Side-chain swaps in an antibody Fv against a Knr4/Smi1-like protein

A helical phenylalanine, open to contact amid many acidic side chains, marks this site on a Knr4/Smi1-like domain-containing protein from Bacillales.

Target sequence: MEIQKESIIYPIPDKNLITRVEESFEIKFPIDFTDFILKNNGAVPITGFFQYKSNRYVVDRFLCLLDNPGENDRGMYDIKVVFSQLDERIISDEDSTGAELVPFTALFAGNFVCLDYSESKTNPTICIWYNEDSGEFEPVTEKIADNVNDFLSMLEE

Starting Fv: VH: EVQLVQSGAEVKKPGASVKVSCKASGYFLIILLLHWVRQAPGQGLEWIGGIYGYSGKAVYRRKFQGRVTMTADTSTSTVYMELSSLRSEDTAVYYCARDRFIRRSLVWGQGTLVTVSS VL: DVQVTQSPSSLSASVGDRVTITCRSSQSLLSSNGKNWLSWYLHKPGKAPQLLIYEASNRFSGVPDRFSGSGSGTDFTLTISSLQPEDFATYYCMQGLTKRITFGQGTKVEIK

The two are predicted to dock like this:
Amino acid sequence: MEIQKESIIYPIPDKNLITRVEESFEIKFPIDFTDFILKNNGAVPITGFFQYKSNRYVVDRFLCLLDNPGENDRGMYDIKVVFSQLDERIISDEDSTGAELVPFTALFAGNFVCLDYSESKTNPTICIWYNEDSGEFEPVTEKIADNVNDFLSMLEE
Amino acid sequence: EVQLVQSGAEVKKPGASVKVSCKASGYFLIILLLHWVRQAPGQGLEWIGGIYGYSGKAVYRRKFQGRVTMTADTSTSTVYMELSSLRSEDTAVYYCARDRFIRRSLVWGQGTLVTVSS
Amino acid sequence: DVQVTQSPSSLSASVGDRVTITCRSSQSLLSSNGKNWLSWYLHKPGKAPQLLIYEASNRFSGVPDRFSGSGSGTDFTLTISSLQPEDFATYYCMQGLTKRITFGQGTKVEIK
Repeated sequence: MEIQKESIIYPIPDKNLITRVEESFEIKFPIDFTDFILKNNGAVPITGFFQYKSNRYVVDRFLCLLDNPGENDRGMYDIKVVFSQLDERIISDEDSTGAELVPFTALFAGNFVCLDYSESKTNPTICIWYNEDSGEFEPVTEKIADNVNDFLSMLEE
Repeated sequence: EVQLVQSGAEVKKPGASVKVSCKASGYFLIILLLHWVRQAPGQGLEWIGGIYGYSGKAVYRRKFQGRVTMTADTSTSTVYMELSSLRSEDTAVYYCARDRFIRRSLVWGQGTLVTVSS
Repeated sequence: DVQVTQSPSSLSASVGDRVTITCRSSQSLLSSNGKNWLSWYLHKPGKAPQLLIYEASNRFSGVPDRFSGSGSGTDFTLTISSLQPEDFATYYCMQGLTKRITFGQGTKVEIK
């Protein structure tokens, strides 16, 4: 897995920021995710596509963690910002059914690769969140990997 | 440690307004839905409304529509509830509460006593 | 709006008693993801409400195992298997299915 180094979004998150994000979501990030974000915060991969079953997916970029995304020119790529936008889209004005999905990779066509916490707060699986198909009360998802490292190993040029 | 810390007690006259603050120290307000709930003397818990920290979009209980305004300040991780045209029946303890991962369960602030009397 | 109704409004009990409180919702609280968005809170005068049970049946961290929640859809139960002196309080159920959350009217558990 290779990235465009100049696309990394600064500042790189520290342990304190990661802990505060975990506490705010009430989840635990797996170690392979935290290793990934520390190296690749918001980067654009050179190895930017993968296949799953009969479909080909193109990575737009990885998302980032920022302490104050509102004061950063790249703040729109912050995981918390993207999560809030996605979660608010699937909730009707009268009925709210949120998602237990934390996006970390943006795909072309407006879809996202996510940590899926629906079964465990500590051991998430990896899924695609089909955002455009999910507009009406529940996310449309497809599991693609057991962990972040397995997902990253799927990426090719 | 994450916590919700509310502003201090208030005494108001009928017809006035009150603005209560709730600081979400240690939380990222932008991923939270914060609710305001009150309890008048001898009464149960009553939902007033809620606000999304990211968008600032609020949903109010219909009973309070037109008298309540909720705002969020992400730079200070603080939400506000302002209740106008106060009446004696608005005397209550006002709580802010965060919703864990939206709609799951509430973690509560310490409460703010608002007393409305002539 | 989704309404939730508790029963009873109050009860008197002794230490060691089994206590059962029910909560009925005007519509199903079972969401499409298979979870029931019903929670239970303990409330004592002068203190903030405390979460006991979330998702109908899951105990919150630090809550004693004498507290249990059950039910699905529209009918839910909080059970205290052996009442302790610190359990005399008012209990509330809450629906969290909608962003317009609502509480039951409360159940006051008093010493007999």

All structures and outcomes here are computed, not measured, so real binding may differ. HC and LC mark the binder's heavy and light chains, and residues without either label are the target's. Numbering runs sequentially along each chain.

That phenylalanine is F83. With F25 it forms a hydrophobic patch, initially covered by HC I31 and HC F101. Acidic E26 and E88 meet other heavy-chain residues, while the light chain lies along the loop from S92 to S96.

1. HC I30L + F101N is predicted to bind far worse than the start. The mutant has no reliable pose. Originally HC I30 rests against K80 and V81, and HC F101 in CDR-H3 against F25 and F83. Putting a small polar amide on two aromatic rings seems the likelier problem, though the swaps are not separated.

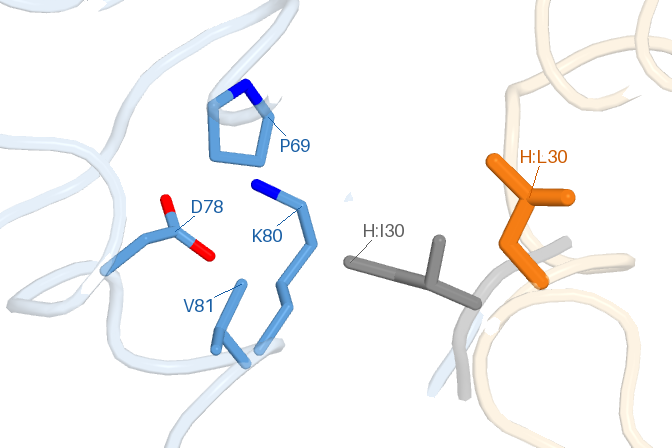
HC I30L is overlaid on the earlier pose near K80 and V81, with the old side chain gray, the new one orange and target residues blue. Dashes in these pictures mark polar contacts in a single prediction; only those that persist from model to model count as bonds in the text.

2. With HC R104S + LC S32D, computed binding goes down sharply. No dependable placement emerges. HC R104 has no steady target contact at the start, whereas LC S32 in CDR-L1 hydrogen-bonds to E138. An aspartate there could repel the glutamate, and both swaps make the binder more negative against an acidic surface.

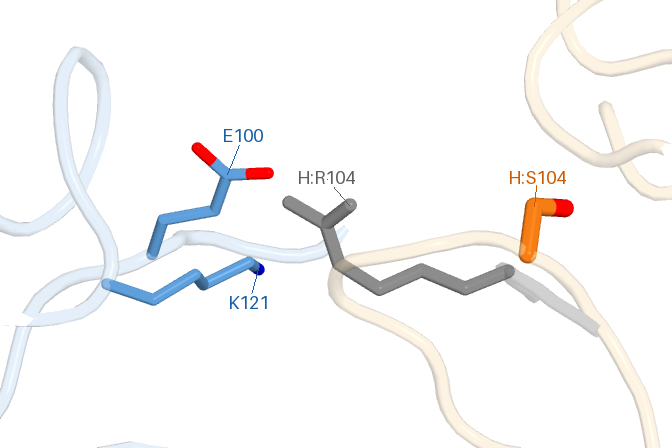
HC R104S is overlaid on the earlier pose near E100 and K121.

3. HC I31S scores far below the start. This CDR-H1 isoleucine normally nestles among S24, F25, K80 and F83, and without it the complex cannot be placed with confidence. Serine is probably too small and polar to cover the hydrophobic patch.

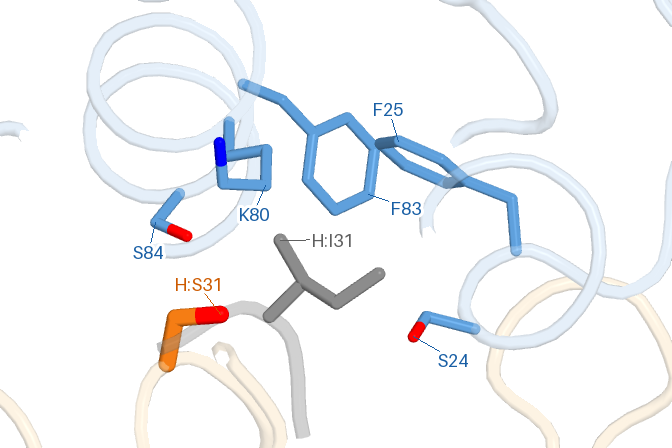
HC I31S is overlaid on the earlier pose among S24, F25, K80 and F83.

4. HC R100Q is inferior to the start by the score. The CDR-H3 arginine lies against E26 and forms a salt bridge with it, while neutral glutamine keeps no steady contact. The pose shifts, and HC I30 loses its backbone hydrogen bond to S84, suggesting that the charge pair helps position the Fv.

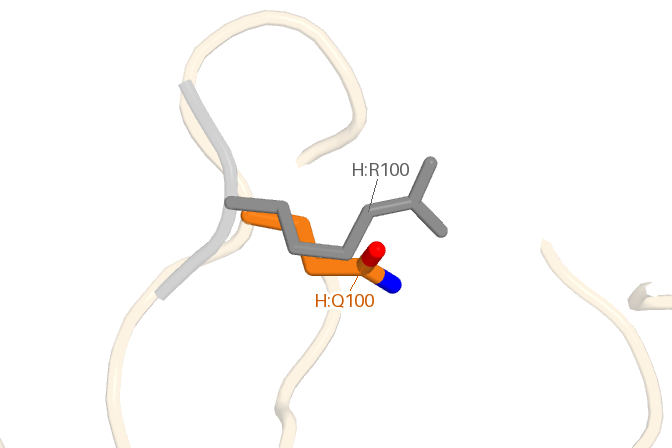
HC R100Q is shown with the old binder laid onto the new pose.

5. HC Y52F is predicted to bind better and becomes the running best. Without its hydroxyl, this CDR-H2 ring still touches E88 and now also meets I91, an aliphatic neighbour that plausibly prefers phenylalanine. Elsewhere, HC R103 gains a salt bridge to E26 and LC K35 a hydrogen bond to the S118 backbone.

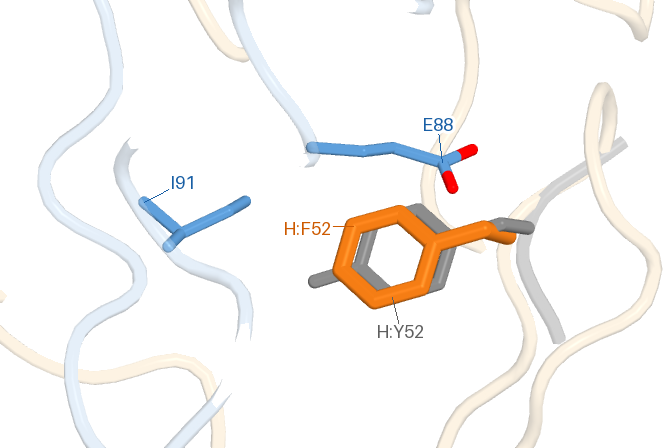
HC Y52F is shown beside E88 and I91.

6. HC D99R + I102L scores above the running best, and both CDR-H3 swaps are kept. HC D99 has no steady partner, but arginine forms a salt bridge with D87. HC L102 retains the isoleucine's contacts with I27, E100 and K121 and trades F25 for Y117, while neighbouring HC F101 gains I27, V102 and Y117. Better charge matching and a better seated loop may both contribute.

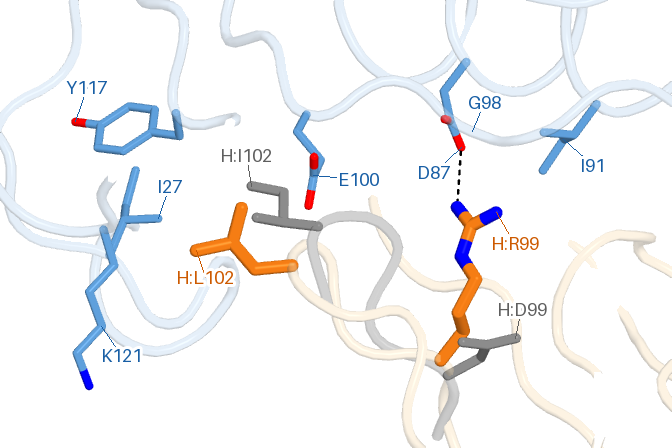
HC D99R + I102L is shown with I27, D87, E100, Y117 and K121.

7. For HC G26K + Y27K, computed binding goes down. HC G26 only grazes the target, and HC Y27 leans on S24. The lysines form salt bridges with E23 and D67 respectively, but HC I30 loses its K80 contact and its backbone hydrogen bond to S84. The new pairs may draw CDR-H1 out of a better position.

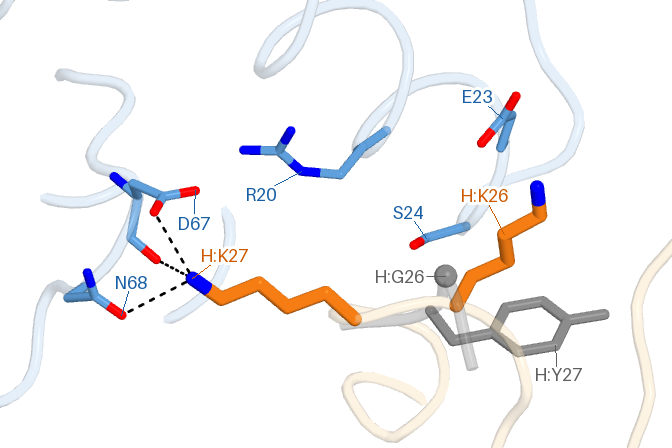
HC G26K + Y27K is shown with E23, S24, D67 and N68.

8. HC R98Y + F101R falls far below the running best by the score. The tyrosine gives up a salt bridge to E26. HC R101 keeps only F83 from the phenylalanine's broad, largely hydrophobic pocket, and it pairs with D87 while HC R99 loses that partner. Vacating the pocket probably costs much, although the lost E26 pair may matter too.

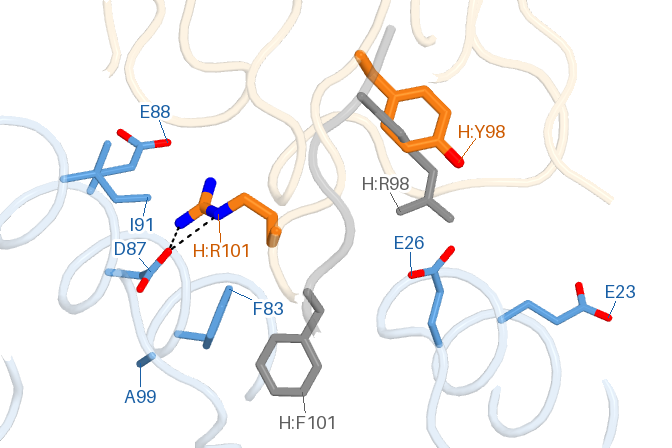
HC R98Y + F101R is shown with E26, F83 and D87.

9. HC S55Y + F101D is predicted to bind much worse. Its pose is too uncertain to read. Aspartate would bury a charge where the ring meets F25, I27, F83 and V102, and the bulky tyrosine could disrupt the hydrogen bond from HC S55 to E88. Either could be damaging.

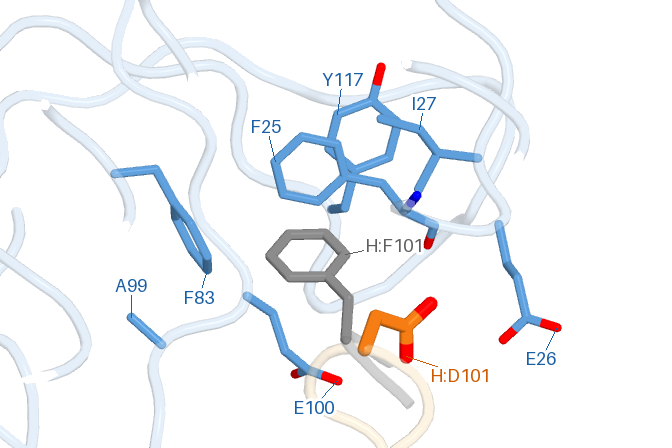
HC F101D is overlaid on the earlier pose among F25, I27, F83 and Y117.

10. HC V107Q + LC K99S leaves computed binding about unchanged and is not kept. HC V107 only brushes E26, and glutamine finds no lasting partner. In CDR-L3, serine gives up the lysine's packing against I91 and S92 and its hydrogen bond to the S92 backbone. Those contacts seem dispensable, unless a new bond from HC R98 to the S24 backbone compensates.

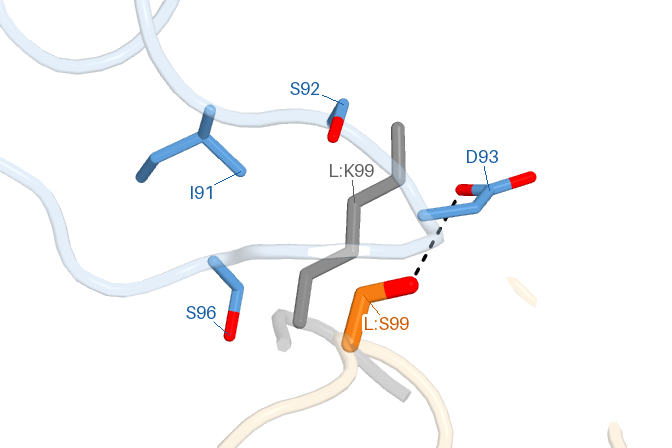
LC K99S is shown with I91, S92, D93 and S96.

11. HC I30F + R103L is superior by the score and becomes the running best. The swapped residues' own contacts do not explain it. HC F30 merely grazes S84, where isoleucine had a backbone hydrogen bond and also touched K80 and V81, and HC L103 loses a backbone hydrogen bond to E100. The benefit may lie in neighbours resettling, as HC F28 gains contact with S24, HC L32 with F83 and HC Y54 with K80.

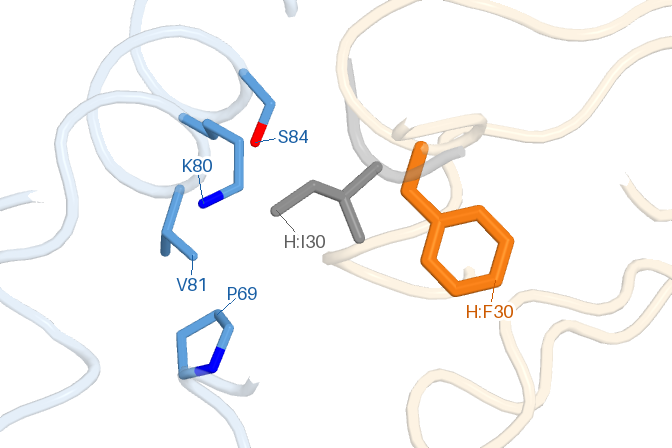
HC I30F is shown with P69, K80, V81 and S84.

12. With HC L102K + LC K99Y, computed binding drops steeply. No trustworthy pose remains. HC L102 sits against I27, E100 and K121, so lysine would bring a charge next to both a hydrophobic side chain and another lysine. The tyrosine removes the salt bridge that LC K99 now makes with D93 and may crowd that loop. The blame cannot be divided.

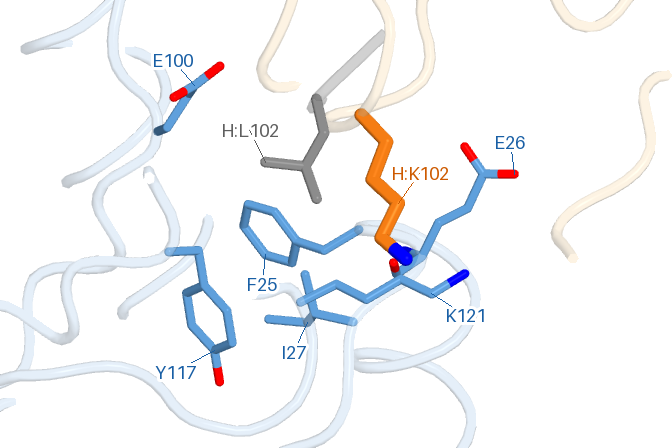
HC L102K is overlaid on the earlier pose near I27, E100 and K121.

13. HC F52K + LC G96Q scores far below the running best. Again the placement is unreliable. Lysine might seem suited to E88, but it removes the ring lying across E88 and I91. LC G96 hydrogen-bonds to the target's S96 through its backbone, and any effect of adding glutamine there is not isolated.

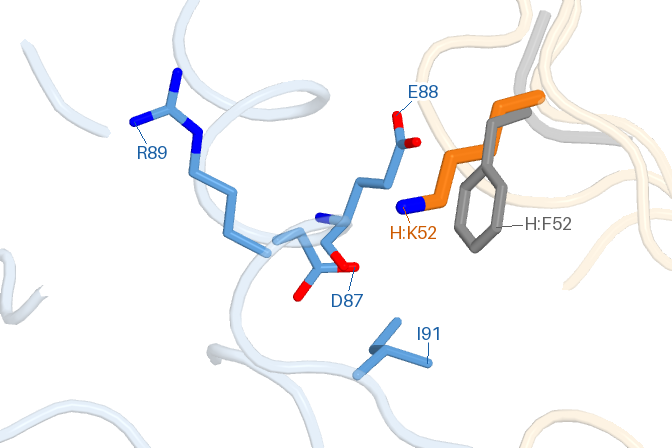
HC F52K is overlaid on the earlier pose near D87, E88, R89 and I91.

14. LC G96E + L97F scores about level with the running best and is not carried forward. Both positions keep their backbone hydrogen bonds to S96, and the phenylalanine adds contact with E94 and D95. This stretch appears to work mainly through its backbone. Since LC position 96 accepts a long side chain here, HC F52K looks the likelier cause of the previous mutant's drop.

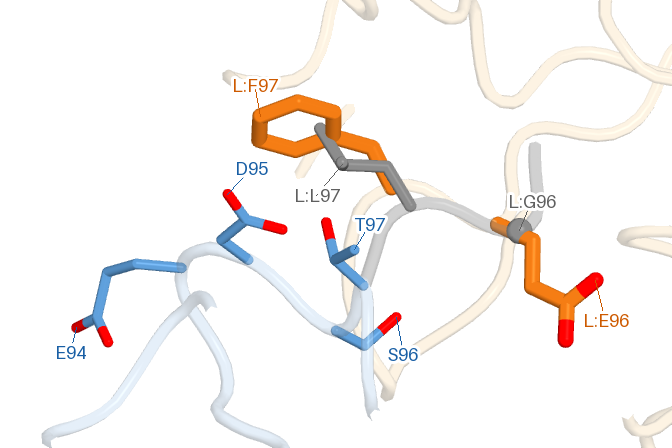
LC G96E + L97F is shown with E94, D95, S96 and T97.

The best design overall is mutant 11, which carries HC I30F + Y52F + D99R + I102L + R103L and the original light chain. Its interface is confidently modelled, and it is predicted to bind far better than the start.

Final Fv: VH: EVQLVQSGAEVKKPGASVKVSCKASGYFLFILLLHWVRQAPGQGLEWIGGIFGYSGKAVYRRKFQGRVTMTADTSTSTVYMELSSLRSEDTAVYYCARRRFLLRSLVWGQGTLVTVSS VL: DVQVTQSPSSLSASVGDRVTITCRSSQSLLSSNGKNWLSWYLHKPGKAPQLLIYEASNRFSGVPDRFSGSGSGTDFTLTISSLQPEDFATYYCMQGLTKRITFGQGTKVEIK

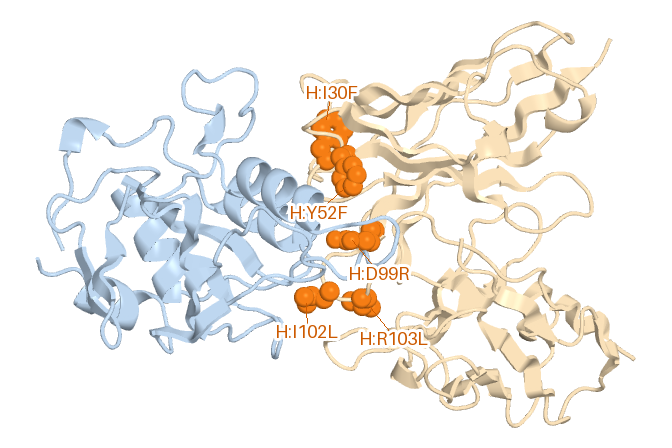
The final complex shows the target in pale blue, the binder in pale orange and the side chains that differ from the start as orange spheres.

Against this target, the predictions favor a hydrophobic centre: isoleucine at HC 31 and phenylalanine at HC 101 over F25 and F83, leucine at HC 102 beside I27, and phenylalanine at HC 52 against E88 and I91. Around it they favor arginines facing acids, HC R100 at E26 and HC R99 at D87. Single swaps support the choices at HC 31, 52 and 100, while the rest are inferred from pairs. The light chain adds backbone hydrogen bonds to S96, with some freedom in the CDR-L3 side chains.

The predictions argue against small polar or charged residues in the hydrophobic centre, and probably against an acid at LC 32, opposite E138. Acidic as the site is, extra positive charge appears to pay only when it leaves the existing packing intact.